# Substitutions in a minibinder against a molybdopterin synthase sulfur carrier subunit

The target is the molybdopterin synthase sulfur carrier subunit from the Terrabacteria group.

Target sequence: MGLVRLYATLRPCADGEGAVEVPMSPGDKIAEVIRELVRRKPGLEGHILDDEGGLLPYVNVFLSGRDIRYLDGLQTPVDGESDISIFPPVAGG

Starting binder sequence: NSKNYVSEKEARRIYREMMKLARRLFAETKDYQEAMRRFMKRMAKLDLDERLSDNQFLKVAYGGKKIAERLEKEYKAAQ

Co-folded model of the target and the binder:
Amino acid sequence: MGLVRLYATLRPCADGEGAVEVPMSPGDKIAEVIRELVRRKPGLEGHILDDEGGLLPYVNVFLSGRDIRYLDGLQTPVDGESDISIFPPVAGG
Amino acid sequence: NSKNYVSEKEARRIYREMMKLARRLFAETKDYQEAMRRFMKRMAKLDLDERLSDNQFLKVAYGGKKIAERLEKEYKAAQ
Repeated sequence: MGLVRLYATLRPCADGEGAVEVPMSPGDKIAEVIRELVRRKPGLEGHILDDEGGLLPYVNVFLSGRDIRYLDGLQTPVDGESDISIFPPVAGG
Repeated sequence: NSKNYVSEKEARRIYREMMKLARRLFAETKDYQEAMRRFMKRMAKLDLDERLSDNQFLKVAYGGKKIAERLEKEYKAAQ
């Protein structure tokens, strides 16, 4: 099990939870972890990934503090006990 | 749910202090990912304090990210 931290306006979308436990195994991709997160917290649908499975504009994802934009993006592998943080866009822009 | 958020003046002071931190962390590491890793640990503590509104918190987080991105770009251009 790993931990996905949700900030700001994402918390209400996850029943008010700021941290959600999600099963993950070494080699799982961030995209797979996020899809499982949304399955467990349906209120997150449309707030992290677009309809094609890509990351929404100005949503930022950090894997154990590392910005995935400078890794392999949504294809970045986790190590099974990783800590993932997701930030929504800033309001107004 | 109802929080006693800091005043706008105090929020601006926190913002400035966190921007100084972002600059210092990049100066110490010369690496975007390590600077951001350390910056985000500090952001997690700030979130736990619950003194900033969501919008103020996000402005701090993205302000620090923009600073680290700019400094890395400038650092790489100078190499």

All structures and binding changes described here are computed predictions, with nothing measured in the lab.

## Helices 2 and 3 and the loop between them

The first candidate is L58->Y, and its predicted affinity is much lower than that of the starting design. Binder L58, on helix 3, nestles among target A8, F87, P88 and V90. With tyrosine there, the binder cannot be placed reliably, so no new contacts can be read. This nonpolar patch probably suits leucine better than a larger, hydroxyl-bearing ring. The starting design remains the current lead.

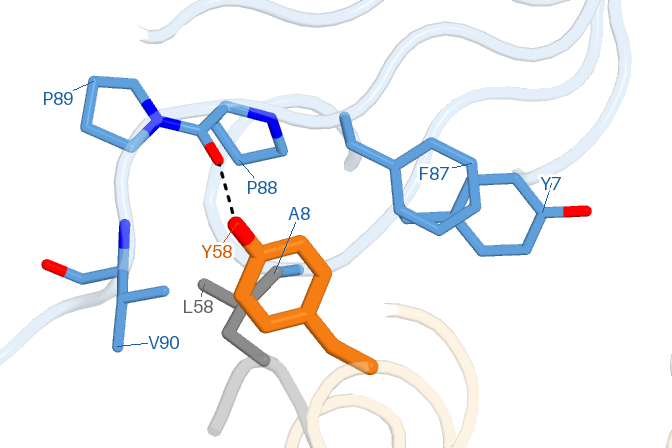
L58->Y beside target Y7, A8, F87, P88, P89 and V90, with the old side chain gray, the new one orange and target residues blue. Here and below, any dashes link polar atoms that lie close in one sampled model; a bond that most other predictions lack is treated as absent in the text.

The calculation strongly disfavors R37->E/L58->S/A61->E. In the current lead, binder R37 lies against target G65, while binder L58 and A61 both meet target F87. The candidate has no dependable binding mode. Putting a hydroxyl and a carboxylate against a hydrophobic surface is plausibly costly, but no single substitution can be blamed.

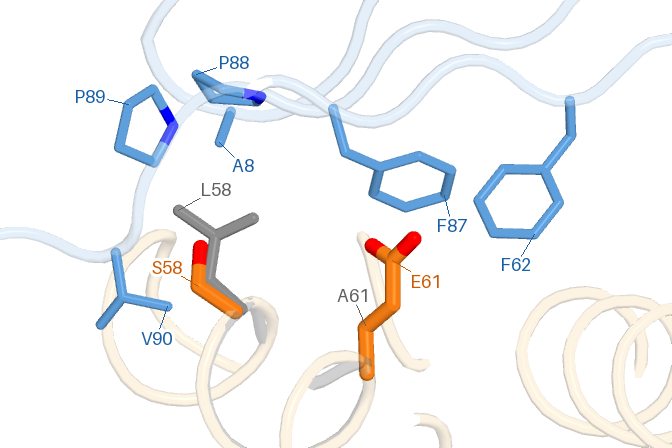
L58->S/A61->E laid onto the earlier design's pose, with target A8, F62, F87, P88, P89 and V90.

With D54->E, predicted affinity is lower. Binder D54, early in helix 3, touches target A8 and forms a salt bridge with target R11; where the glutamate would sit is uncertain. Because glutamate keeps the charge and adds only a methylene group, the result suggests that side-chain geometry matters here.

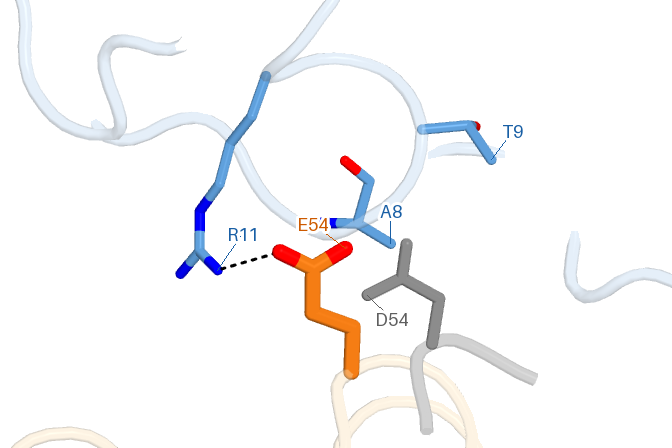
D54->E with target A8, T9 and R11.

Y32->W has a negative predicted effect. On helix 2, binder Y32 rests against target D67 and Y70 and hydrogen-bonds to that aspartate. Tryptophan is still aromatic, but it is bulkier and lacks the hydroxyl. Either difference could matter, and the modelled complex is too uncertain to distinguish them.

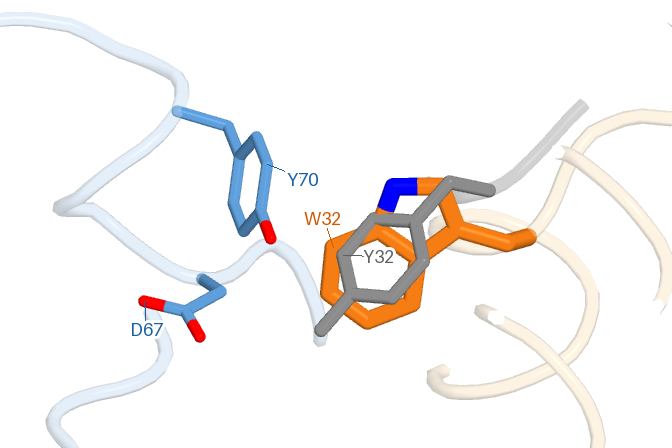
Y32->W next to target D67 and Y70.

Next comes D47->Q/Y62->R/E69->L, whose predicted affinity is far lower. Binder D47 ordinarily pairs with target R11, and binder E69 hydrogen-bonds to target Y70. Binder Y62 hydrogen-bonds to target N60 and the backbone of target Y58 and P88, while lying along target F87 through V90. No reliable arrangement replaces these contacts, and disturbing any of them could contribute.

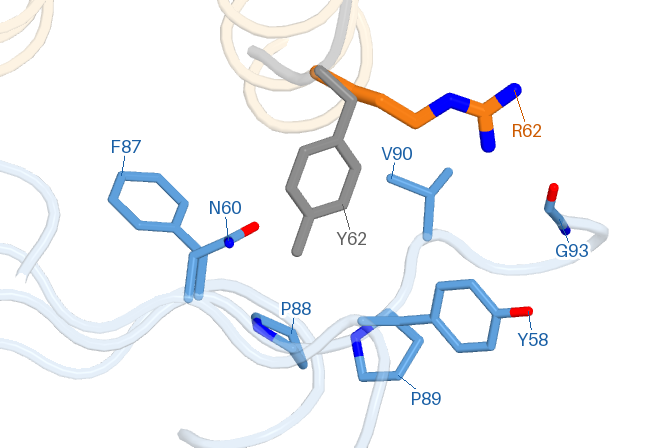
Y62->R among target Y58, N60, F87, P88, P89, V90 and G93.

On its own, Y62->N is disfavored by the calculation, and the binder's placement becomes unclear. Asparagine can form hydrogen bonds, but it is probably too short to reach the partners of the tyrosine hydroxyl. It also has no ring to lay against target P88 and P89, and prolines are common stacking partners for aromatic side chains.

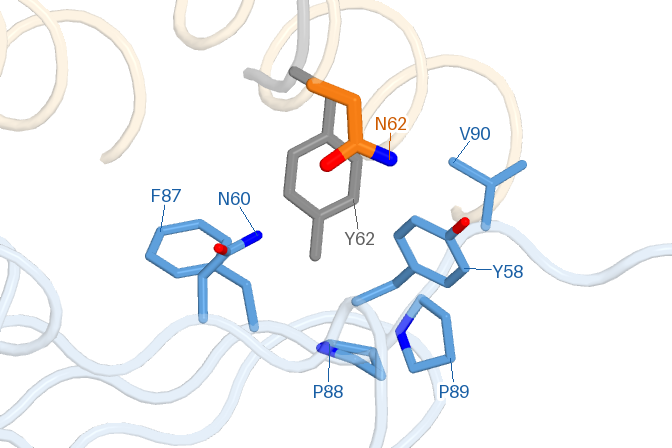
Y62->N with target Y58, N60, F87, P88, P89 and V90.

Predicted affinity is lower for F57->L. Binder F57, on helix 3, contacts the rings of target Y7 and F87, whereas the leucine candidate yields no trustworthy geometry. Hydrophobicity alone seems insufficient: a broad, flat ring may span these aromatic neighbors in a way that a smaller, branched side chain cannot.

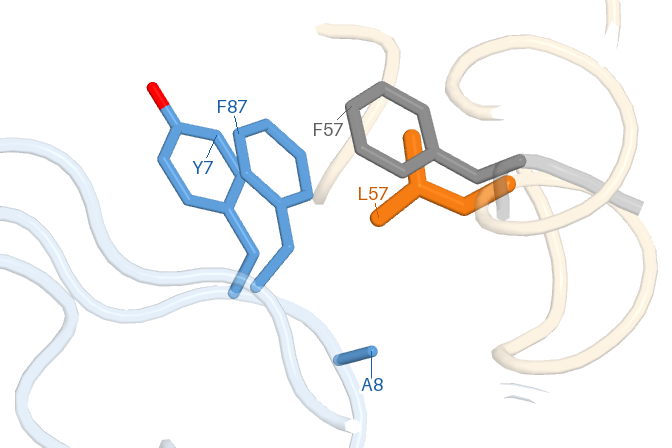
F57->L near target Y7, A8 and F87.

For Y32->K/A44->F/N55->L, the predicted effect is strongly negative. Binder A44 only grazes target Y7, and binder N55 only grazes target V90 and A91, while Y32 has its firmer contacts with target D67 and Y70. The candidate's position is unresolved. Losing the tyrosine is a reasonable suspect, although the new hydrophobic side chains may also interfere.

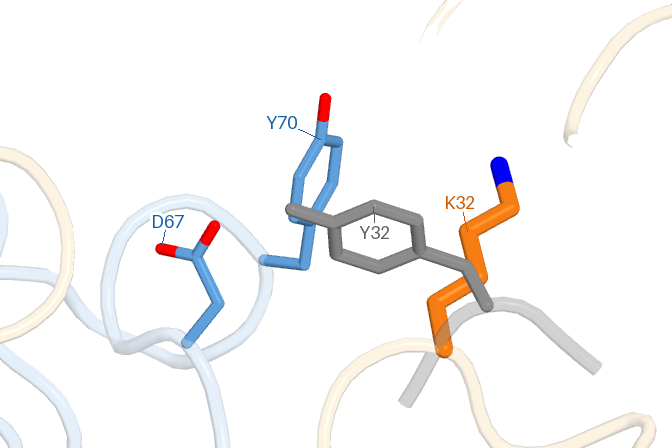
Y32->K laid onto the earlier design's pose, beside target D67 and Y70.

D47->I gives a much lower predicted affinity. Binder D47, in the loop between helices 2 and 3, leans on target Y7 and makes a salt bridge with target R11. No convincing complex emerges with isoleucine. Its nonpolar side chain cannot balance the arginine's charge, and its branching may also suit the loop poorly.

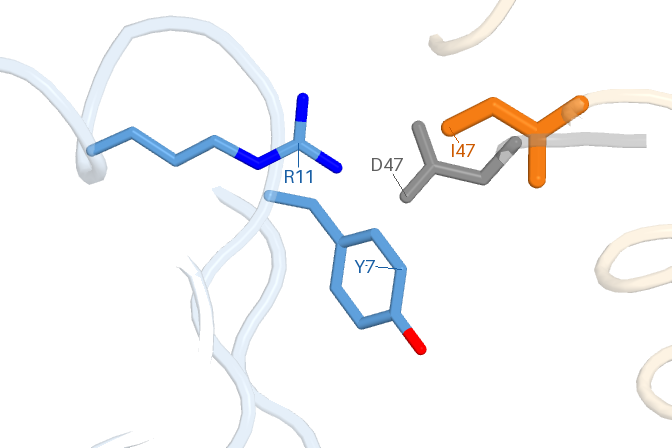
D47->I with target Y7 and R11.

## The edge near target Y7 and R11

A44->E is strongly favored by the calculation. Near the end of helix 2, the alanine's faint contact with target Y7 gives way to a glutamate with no consistent target partner. Meanwhile, binder D49 takes over from D47 against target Y7. Direct contacts do not explain the gain; a shift in the loop or longer-range attraction to target R11 might. This candidate becomes the current lead.

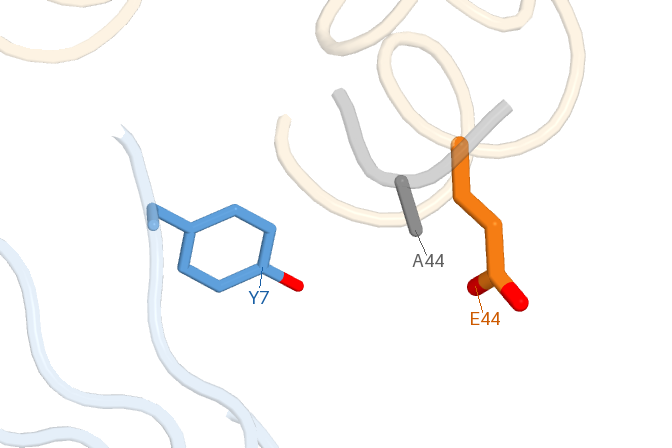
A44->E near target Y7.

On that background, D49->N/N55->V/K65->H has a strongly negative predicted effect. The current lead has salt bridges from binder D49 to target R11 and from binder K65 to target D67, while binder N55 just brushes target V90. The new contacts cannot be established. Asparagine and a mostly neutral histidine would give up those charge pairs, which may outweigh any relief of repulsion between K65 and target R69, but the individual effects are unknown.

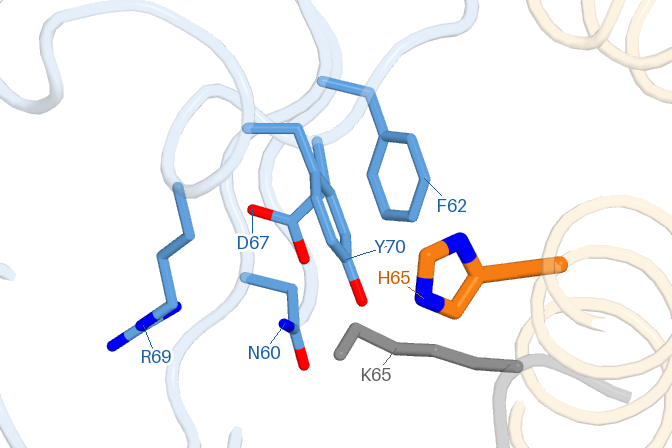
K65->H with target N60, F62, D67, R69 and Y70.

With D49->Q/K59->A/K66->S, predicted affinity is higher. Binder Q49 loses the aspartate's salt bridge, yet lies against target Y7 and R11 and adds a hydrogen bond to the backbone of target A8. A charge at position 49 therefore appears dispensable. Binder positions 59 and 66 have no lasting target contact before or after, though removing their lysines could ease the approach to the target's arginines. The credit belongs to the set, and all three substitutions join E44 in the current lead.

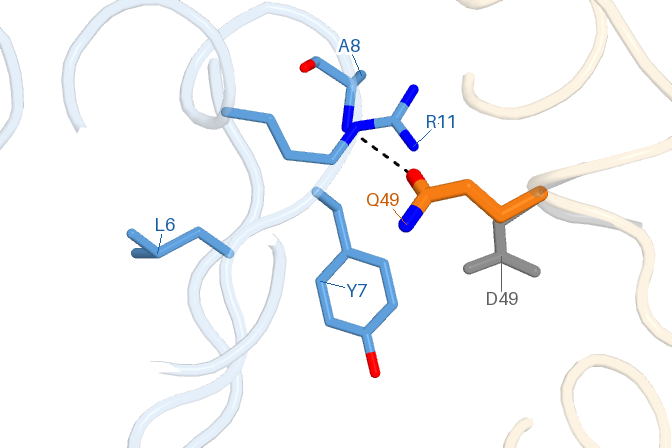
D49->Q beside target L6, Y7, A8 and R11.

The candidate R37->A/M40->Q/D54->S is heavily disfavored by the calculation. The binder settles in a different orientation, with position 37 moving from target G65 to target Y70. Where binder M40 sat against target F62 and F87, glutamine only skims target F62 and G65 through D67. Binder S54 retains neither the target A8 contact nor the R11 salt bridge. Weakening hydrophobic and charged contacts together may be what dislodges the original arrangement.

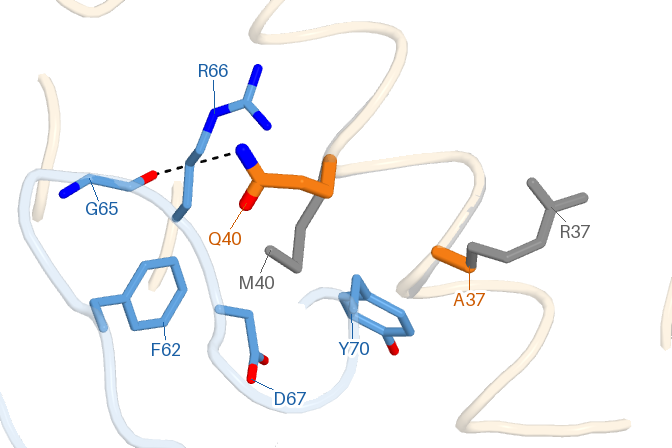
M40->Q/R37->A with the old binder laid onto the new pose, showing target F62, G65, R66, D67 and Y70.

Q49->M/D54->Y/Y62->F leaves predicted affinity far lower, and the docking is uncertain. Each substitution removes a polar group from a binder residue with polar contacts: the Q49 amide near target A8, the D54 carboxylate paired with target R11, and the Y62 hydroxyl near target N60 and the neighboring backbone. Keeping a ring at position 62 does not rescue this combination, though the hydroxyl's own contribution is not isolated.

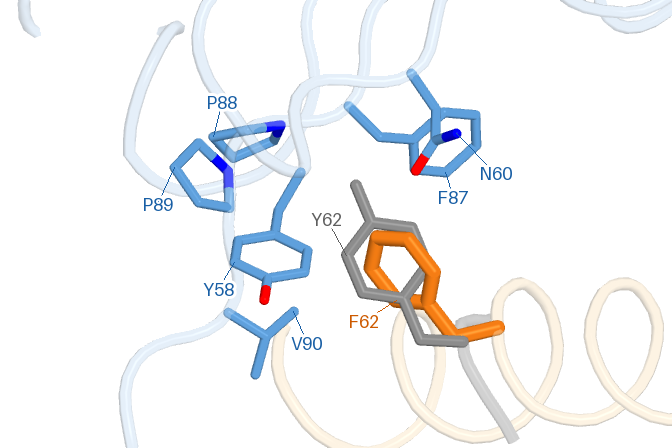
Y62->F with target Y58, N60, F87, P88, P89 and V90.

## The strand surface at target F62 and F87

A61->F has a positive predicted effect. On helix 3, binder A61 reaches only target F87, whereas phenylalanine extends across target N60, F62 and F87. Binder M40 also gains contact with target G65. In exchange, binder Y62 loses its packing and backbone hydrogen bond with target F87, and binder Q49 leaves target Y7. Fuller coverage of the aromatic surface apparently outweighs those losses, and F61 is carried into the current lead.

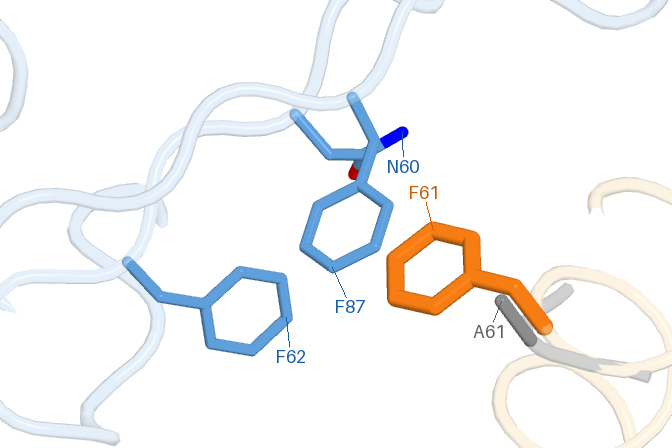
A61->F against target N60, F62 and F87.

Predicted affinity is essentially unchanged by M40->I. Isoleucine at this helix 2 position keeps methionine's contacts with target F62 and F87 but no longer reaches target G65. Elsewhere, binder Q49 returns to target Y7, and binder K65 loses a hydrogen bond to target N60. Either hydrophobic side chain seems adequate against the rings. The current lead keeps M40.

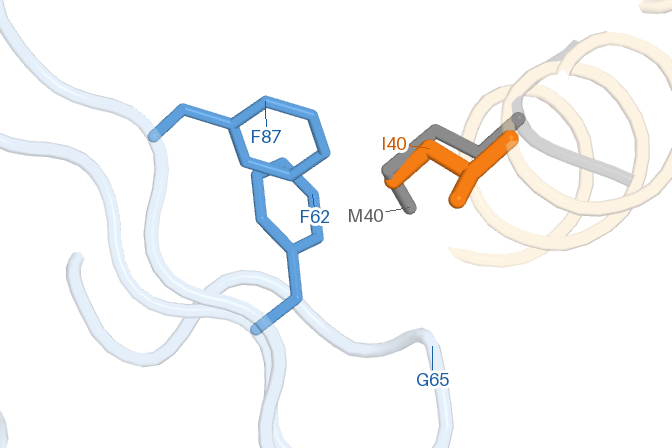
M40->I with target F62, G65 and F87.

## The flanks of the interface

For S53->K, predicted affinity is much lower. Neither side chain at this binder loop position, just before helix 3, holds a persistent target contact, so local interactions offer no explanation. Binder D54 loses touch with target T9, binder E69 loses its hydrogen bond to target Y70, and binder Q33 gains contact with that tyrosine. Serine often caps the start of a helix, so an indirect effect on how helix 3 sits is one possibility.

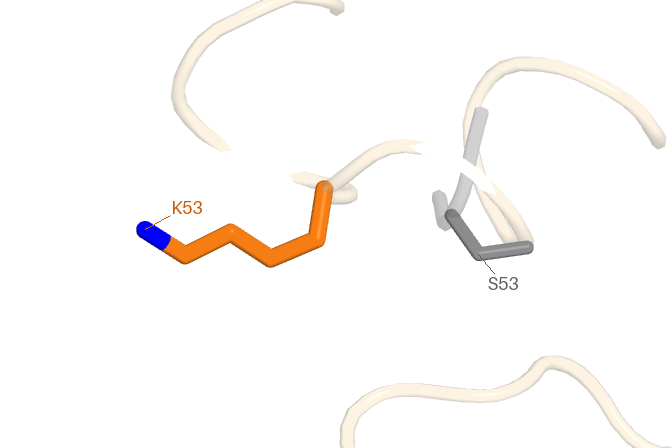
S53->K with the old binder laid onto the new pose and no target residue close enough to draw.

The calculation strongly disfavors Q33->Y. Binder Q33, on helix 2, lies against target R66 and D67 and hydrogen-bonds to the D67 backbone. Tyrosine instead meets target G65 and R66, without that bond. Binder Y32 loses its own hydrogen bond to target D67, and binder R37 and M40 both leave target G65. New contacts from binder Q49 to target Y7 and from binder K65 to target F62 and D67, the last a salt bridge, do not compensate. The ring probably spoils the close fit of helix 2 against this target loop.

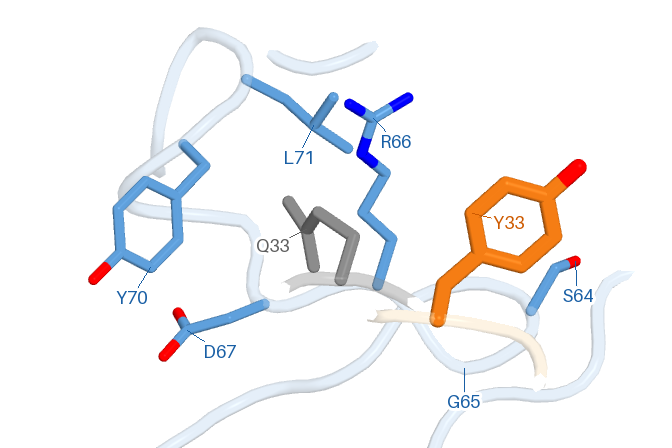
Q33->Y beside target S64, G65, R66, D67, Y70 and L71.

## The whole interface

The best design overall carries A44->E/D49->Q/K59->A/A61->F/K66->S. Its predicted affinity is much higher than that of the starting design, and its interface is modelled with confidence.

Final binder sequence: NSKNYVSEKEARRIYREMMKLARRLFAETKDYQEAMRRFMKRMEKLDLQERLSDNQFLAVFYGGKSIAERLEKEYKAAQ

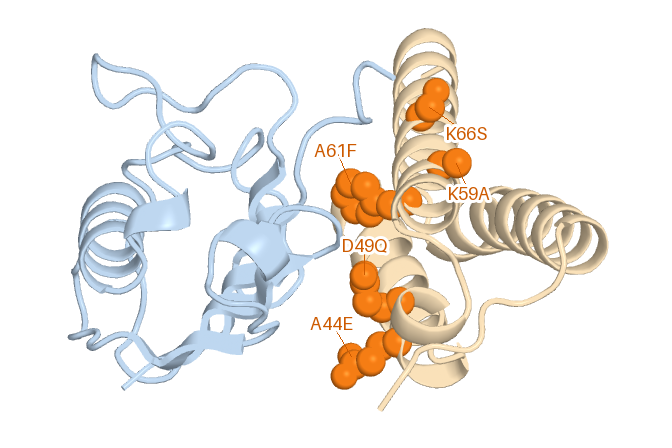
The whole final complex, with the target pale blue, the binder pale orange and side chains that differ from the start as orange spheres.

The predictions favor a hydrophobic center covering target Y7, A8, F62, F87 and P88. On the binder, that means phenylalanine at 57 and 61, leucine at 58, and methionine or isoleucine at 40. Added bulk is position-specific: an aromatic ring is favored at 61, while tyrosine is strongly disfavored at 58.

Around that center, the calculation prefers well-fitted hydrogen bonds: binder Y62 to target N60 and nearby backbone, and binder Y32 and Q33 to target D67. In the final model, binder K65 also bonds to target N60, and binder E69 engages target R69 and Y70, though neither was varied alone.

Toward target R11, the predictions favor a polar, acidic binder edge. Binder Q49 touches that arginine in the final model, and binder E50 supplies the salt bridge. Aspartate is preferred to isoleucine at binder position 47 and to glutamate at 54, while binder E44 and S53 matter even without direct partners. The calculation argues against isoleucine at 47 or lysine at 53 in this loop, against shrinking the rings at 57 and 62, and against bulkier aromatic replacements at 32, 33 and 58.